The target was the archaeal signal recognition particle 19 kDa protein, an RNA-binding component of the machinery that directs new proteins to membranes.

Target sequence: MDIMLKDKTKLVVWPVYLDATKSRGEGRILSLKDSVKSPVLKEIEKAASELSLAPVVEADKSYPKAWWSTGGRVLVDKKGPKSVIVKQIAQKINKTRGQK

Starting minibinder, 78 residues: DKEMRKIKSFIKSMNSLGNRMSYLIDERDDIADSEDYSKLENGIDQARKMYRTGEYDFKLMKTILIESSILLLKIANQ

In silico complex, binder last:
Amino acid sequence: MDIMLKDKTKLVVWPVYLDATKSRGEGRILSLKDSVKSPVLKEIEKAASELSLAPVVEADKSYPKAWWSTGGRVLVDKKGPKSVIVKQIAQKINKTRGQK
Amino acid sequence: DKEMRKIKSFIKSMNSLGNRMSYLIDERDDIADSEDYSKLENGIDQARKMYRTGEYDFKLMKTILIESSILLLKIANQ
């Protein structure tokens, strides 16, 4: 019953991971084509919810490379590899914005 | 002056710490629930508050850097 280890079922999604305005050195993990320009926490939360990932928003957290500011983060269920989940979230946000 | 040099040195150290922490959290899915990582985040919060207010506590700056360096090594070796 190892799935009872609840602290290992969440991934951290930082907005910079999918932000088309950020470089990979700043923390972006998706290609520019797959990214979203300036995503906000509410968009990430809504996308994750539509993907049934049970999002939890922590608005007062800082991505460490940007320690001087708070951009927040979203915790999601780990239902696959992080890069795949982040890409799916970005795709949902782009679809909601009417971007293709 | 000597105080401004300490502040600039602290900011440079925090940038280096942030790079190392980001490398760690980008690679490890389990880090968000680590007690040691939570302590690192508290140090970041304190550094951010000093940065925003411009009111630097030199004892706290030193404590943050020392504790964060120790914690980062501890987490990286797990």
């Amino acid at each position: 019953m190892d799935i009872m280890l609840k602290d290992k079922t969440k991934l951290v999604v930082w907005p910079v991971y999918l932000d088309a305005t950020k470089s990979r050195g700043e923390g972006r993990i998706l290609s520019l084509k797959d990214s979203v320009k300036s995503p906000v926490l509410k968009e990430i939360e809504k996308a994750a919810s539509e993907l049934s990932l049970a999002p939890v928003v922590e608005a007062d957290k800082s991505y460490p490379k940007a320690w001087w500011s708070t951009g927040g983060r979203v915790l999601v269920d780990k239902k696959g590899p992080k890069s795949v989940i982040v890409k799916q979230i970005a795709q949902k946000i782009n679809k909601t914005r009417g971007q293709k | 002056d000597k105080e401004m040099r300490k502040i600039k040195s602290f900011i440079k150290s925090m940038n280096s710490l942030g790079n190392r922490m980001s490398y760690l959290i980008d690679e490890r899915d389990d880090i968000a629930d680590s007690e040691d990582y939570s302590k690192l985040e508290n140090g970041i919060d304190q550094a951010r508050k000093m940065y925003r207010t411009g009111e630097y506590d030199f004892k706290l700056m030193k404590t943050i850097l020392i504790e964060s360096s120790i914690l980062l090594l501890k987490i990286a070796n797990q």

The site centered on a target loop running from D60 to T70, rich in aromatic side chains, and extended to neighboring strands and to lysines K78 and K82. All structures and outcomes here were predicted computationally, and none was checked at the bench. Each variant was built on, and compared with, the best design so far, called the template.

## Variant 1: S22M

S22, in binder helix 1, lay against target Y63 and K65 and hydrogen-bonded to the K65 backbone. With methionine there, predicted affinity fell. M22 touched the same residues without the hydrogen bond, and although binder N19 gained a bond to target K65, binder D26 lost its bonds to target Y17 and Y63. The longer side chain probably disturbed the seating of the helix.

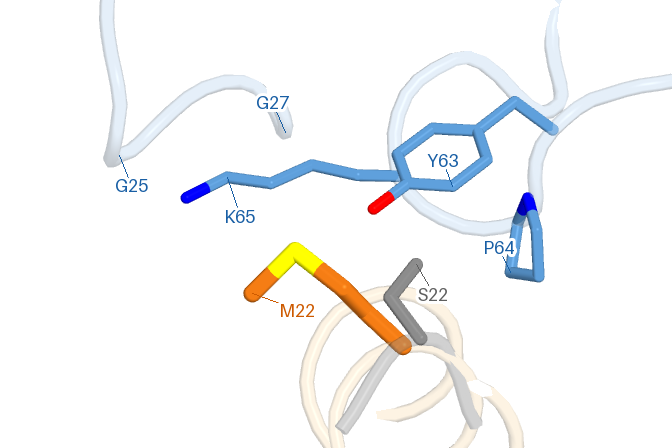
S22M near target Y63, P64 and K65, with the old side chain gray, the new one orange and target residues blue. These views use one predicted model apiece and draw its polar contacts as dashes; the text follows the consensus of the predictions, so the two can differ.

## Variant 2: D29P

D29, in a binder loop, touched target L11 and formed a salt bridge with target K78. The proline variant ranked far worse. P29 only grazed L11, and binder I44 lost contact with target P64. Removing the charge partner of a lysine was the likely cost.

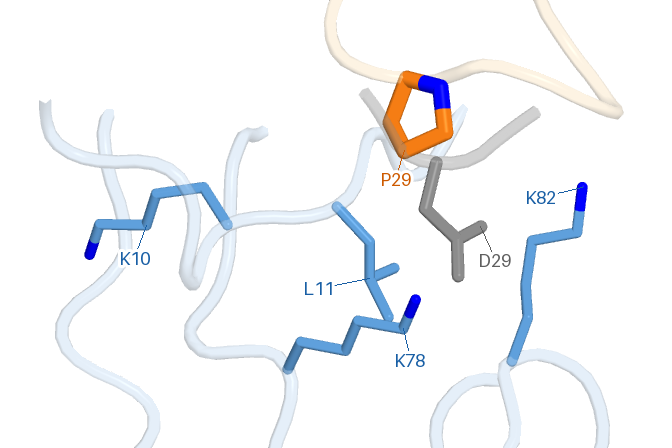
D29P beside target K10, L11, K78 and K82.

## Variant 3: M14I/S22Y

Binder M14 rested on target W67, and S22 on target Y63 and K65. Replacing both made the modelled interface deteriorate sharply, leaving no reliable binding arrangement. Tyrosine may have been too bulky at position 22, but its effect could not be separated from that of M14I.

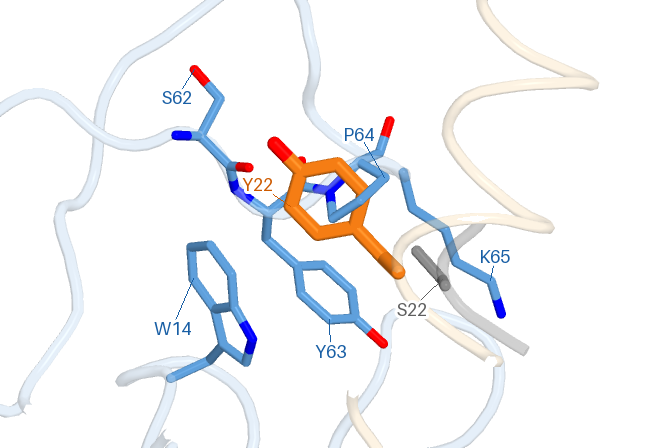
S22Y laid onto the template's pose, near target Y63, P64 and K65.

## Variant 4: S22M/I44W

This variant changed S22, with its bond to the target K65 backbone, and I44, which met target P64 and W67 from binder helix 2. It ranked worse. M22 again lacked the bond, and W44 kept only the P64 contact. A new bond from binder R48 to the target W67 backbone apparently did not compensate.

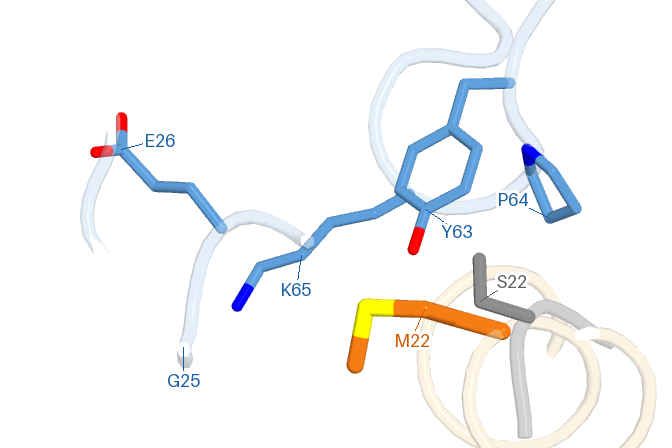
S22M among target G25, E26, Y63, P64 and K65.

## Variant 5: G18D/A47L

Binder G18 made only glancing contact with target P64 and K65, while A47 sat against target W67. Predicted affinity fell steeply, and the binder could not be placed with confidence. Both mutations enlarged small residues facing the target loop, so either might have crowded it.

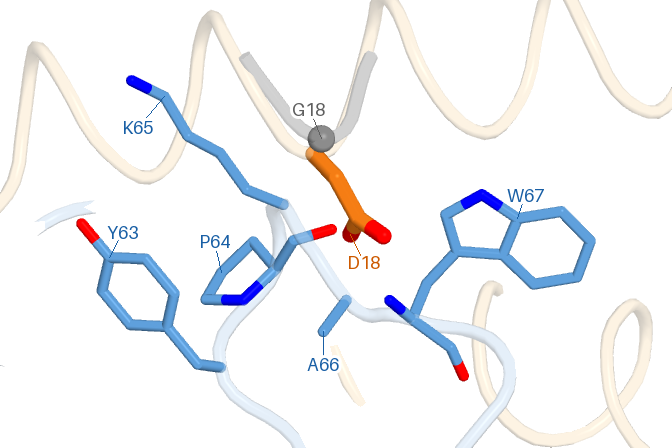
G18D laid onto the template's pose, beside target Y63 through W67.

## Variant 6: K2E

K2, at the beginning of binder helix 1, had no consistent partner on the target. Reversing its charge left the ranking essentially unchanged, and the template was kept. E2 found no partner either, presumably lying too far away to matter.

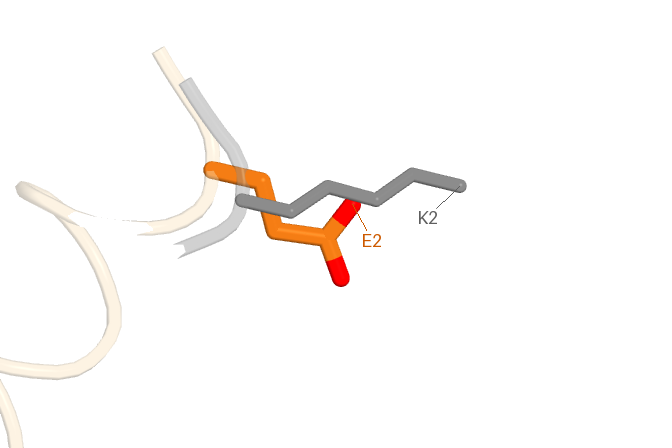
K2E, with no target residue close enough to draw.

## Variant 7: G18Y

Here binder G18, which skimmed target P64 and K65, was mutated alone. Tyrosine was predicted to destabilize the complex severely, and no dependable pose emerged. Glycine's sparse contacts may have hidden its real contribution: having no side chain lets a helix approach closely.

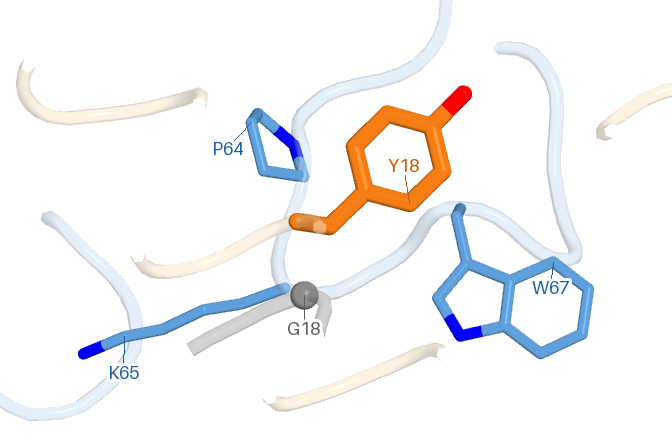
G18Y with target P64, K65 and W67.

## Variant 8: S22F/R48M

Binder S22 bonded to the target K65 backbone, while R48 bonded to target S62 and lay along target W68, S69 and T70. The double mutant ranked far worse, with a placement too uncertain for reading contacts. Bulk at position 22, loss of the arginine, or both could have been responsible.

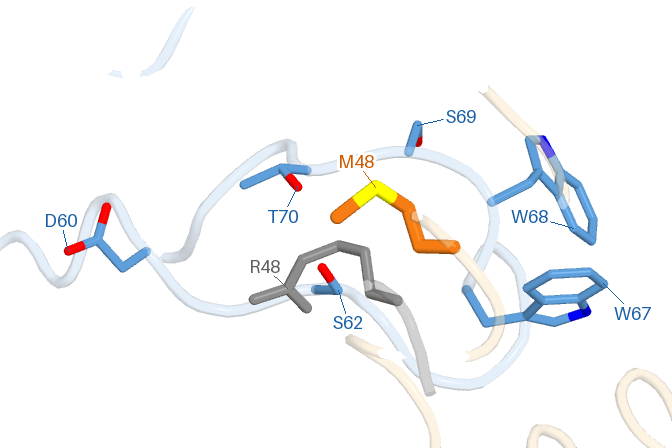
R48M near target D60, S62 and W67 through T70.

## Variant 9: R48W

Binder R48, the partner of target S62 and W68 through T70, was next changed by itself. A large fall in predicted affinity followed, and the model gave no trustworthy pose. A rigid tryptophan ring probably could not reproduce arginine's flexible reach and hydrogen bonding.

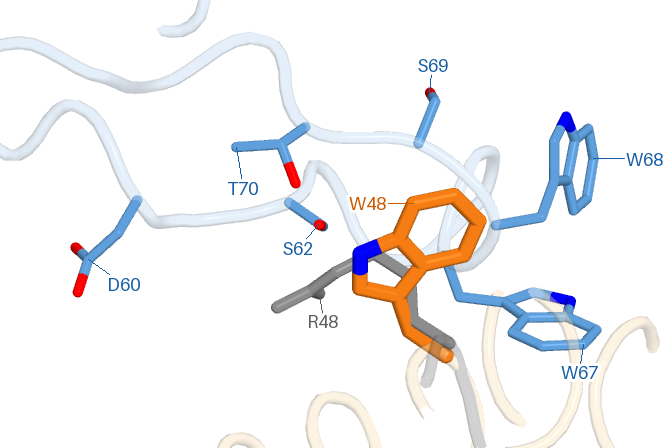
R48W near target D60, S62 and W67 through T70.

## Variant 10: E27K

E27, in binder helix 1, made no lasting contact with the target. With lysine, the modelled interface improved, and this variant became the template. K27 had no steady partner either. Nearby, binder D26 gained packing against target Y63, and binder D29 traded its salt bridge with target K78 for a bond to the target V12 backbone. Binder I25 lost contact with target W14. These mixed shifts did not clearly explain the gain.

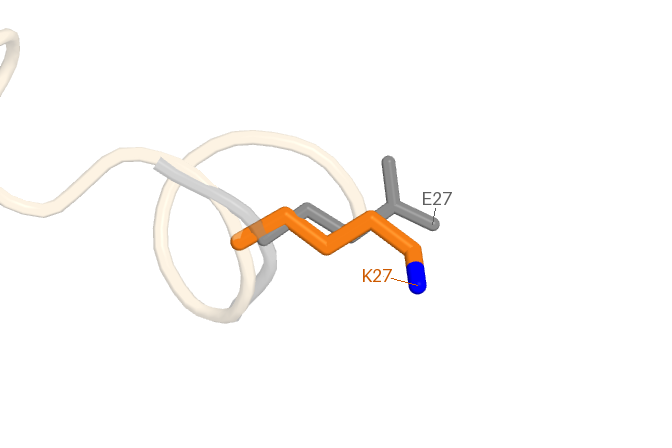
E27K, with no target residue within drawing range.

## Variant 11: S22A/D33F

In the new template, S22 touched target Y63, P64 and K65, whereas D33, in the binder loop, had no regular contact. Predicted affinity rose, and both mutations were carried forward. A22 still met Y63 and K65, and F33 settled against target K10, L11, V12 and L75. Binder I25 and D29 also recovered their links to target W14 and K78, respectively. Covering a largely hydrophobic patch with phenylalanine plausibly helped, although neither mutation was tried alone.

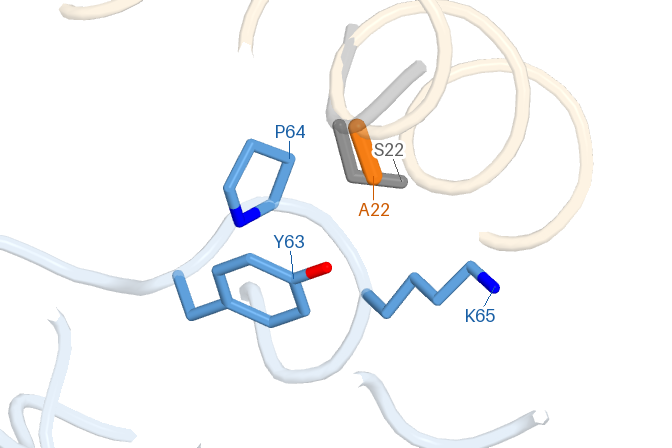
S22A facing target Y63, P64 and K65.

## Variant 12: I44K

Binder I44 now leaned only on target W67. Lysine was predicted to destabilize the complex. K44 added hydrogen bonds to target S62 and contact with target P64, but binder E41 lost its salt bridges to target K61 and R73. The added positive charge may have upset that network, outweighing the new bonds.

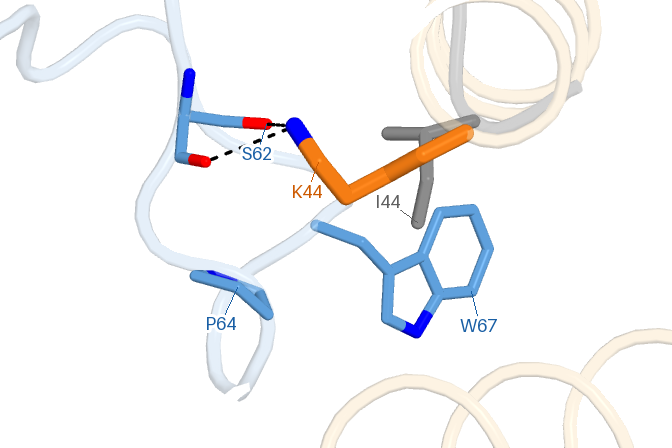
I44K with target S62, P64 and W67.

## Variant 13: N15D/A22G

Binder N15 hydrogen-bonded to target W67, and A22 nestled against target Y63 and K65. Predicted affinity held about level, so the template stood. D15 preserved the bond, and G22 made only faint contact, while binder I25 and Y37 picked up target Y63 and P64, respectively. Those gains may have offset the missing methyl group.

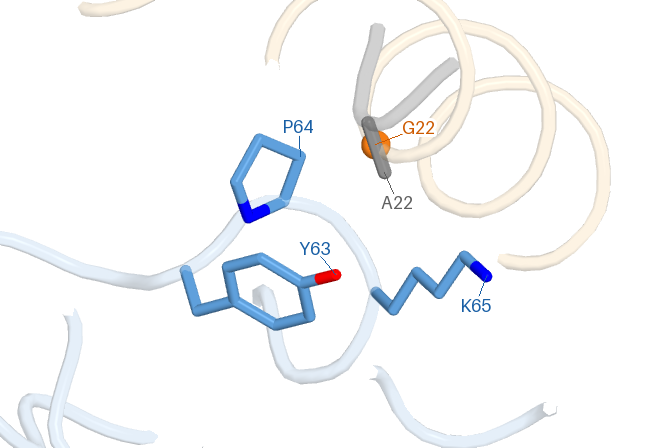
A22G beside target Y63, P64 and K65.

## Variant 14: N15I/D29I

Isoleucine replaced both N15, bonded to target W67, and D29, which touched target L11 and paired with target K78 and K82. The modelled interface deteriorated greatly. I15 scarcely reached W67, I29 had no stable contact, and binder F33, E41 and R52 each lost an interaction. Stripping away polar partners was the likely cause, though each mutation's share remained unknown.

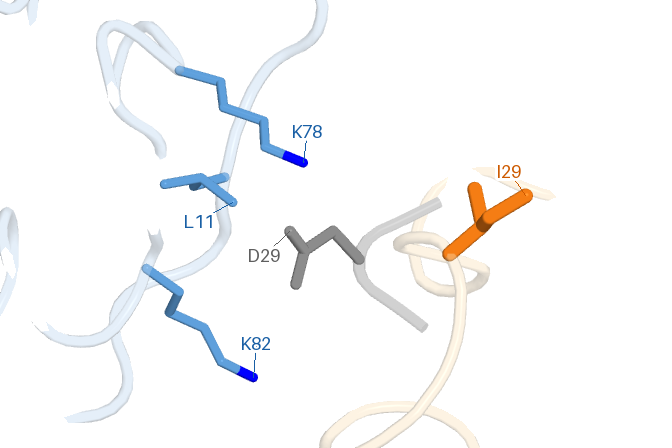
D29I near target L11, K78 and K82.

## Variant 15: A22S/D29A

Binder A22, against target Y63 and K65, reverted to serine, while D29, paired with target K78 and K82, became alanine. This combination ranked far worse. S22 bonded to the K65 backbone again, but A29 formed no salt bridges and binder F33 lost target L11. Together with the proline and isoleucine variants, this pointed to the missing aspartate, without excluding a cost from serine.

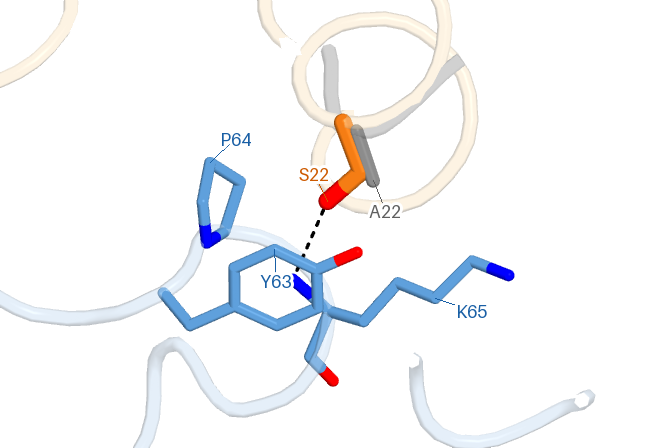
A22S with target Y63, P64 and K65.

## Variant 16: I11F

I11, in binder helix 1, only brushed target W67 in this template. Phenylalanine made no appreciable difference to the ranking and was not kept. F11 did pack against W67, but binder D29 lost its salt bridge to target K78 while gaining target V12, among other shifts. Gains and losses seemed to cancel.

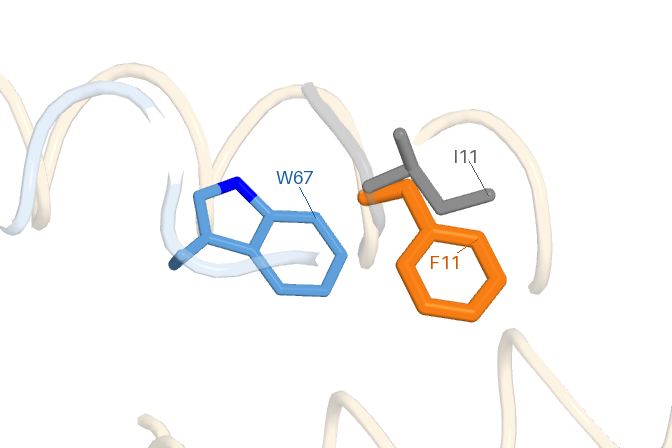
I11F beside target W67.

## Variant 17: I11V/S34Q

Binder I11 lightly touched target W67, and S34, in the binder loop, had no persistent contact. The modelled interface was about as good with both replaced, and the template remained. V11 and Q34 were similarly uninvolved, while binder D29 again shifted from target K78 toward V12. Both mutated positions appeared peripheral.

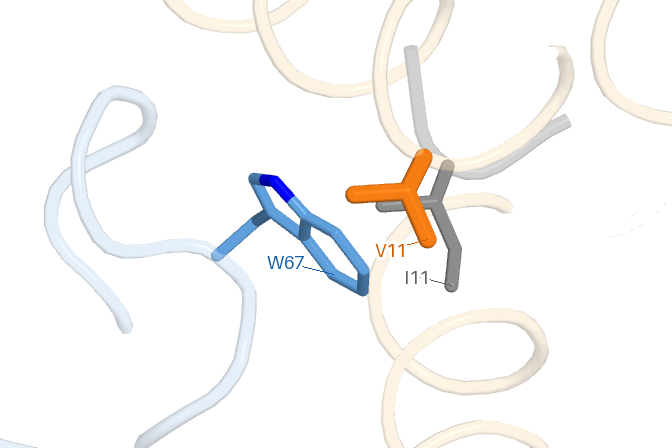
I11V beside target W67.

## Variant 18: R52V

R52, in binder helix 2, hydrogen-bonded to the backbone of target W68. Predicted affinity hardly moved with valine, and the mutation was not adopted. V52 lost the bond and barely reached W68, suggesting that this bond contributed little.

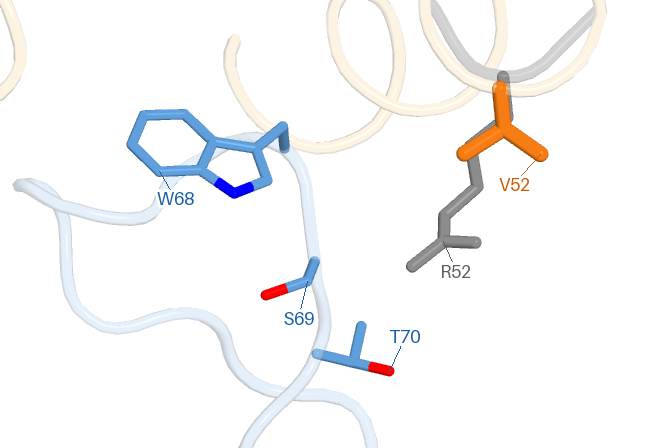
R52V near target W68, S69 and T70.

## The resulting design

The best design was variant 11, carrying S22A/E27K/D33F. It ranked far better than the start and had a confidently predicted interface.

Final sequence: DKEMRKIKSFIKSMNSLGNRMAYLIDKRDDIAFSEDYSKLENGIDQARKMYRTGEYDFKLMKTILIESSILLLKIANQ

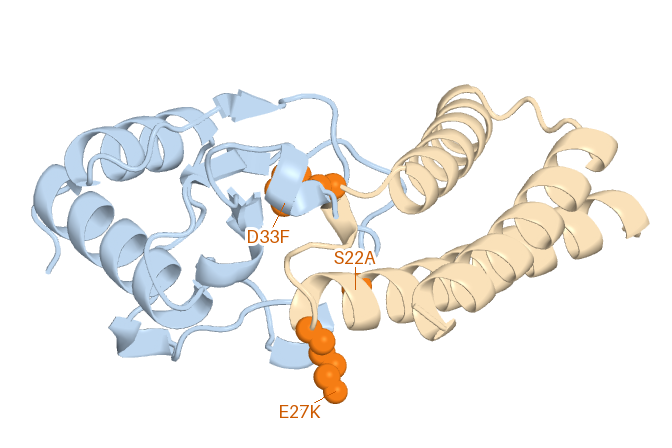
The whole final complex, with the target pale blue, the binder pale orange and the S22A/E27K/D33F side chains as orange spheres.

The predictions favored a binder that fitted closely against the target's aromatic loop, with glycine at binder position 18, a small residue such as alanine at 22, and arginine at 48. Binder M14, I44, A47 and Y51 supplied nonpolar surface around target W67, with a hydrogen-bond acceptor at position 15. Acidic binder residues suited the polar surroundings: D29 faced target K78 and K82, E41 faced target K61 and R73, and D26 bonded to target Y17 and Y63, although only D29 was probed directly. Lysine at binder position 27 was favored for unclear reasons, and phenylalanine at 33, introduced alongside A22, covered the target's strands.

The predictions argued against bulk at binder positions 18 and 22, tryptophan at 48, lysine at 44 and removal of the aspartate at 29. The mutations tried at binder positions 2, 11, 34 and 52 mattered little.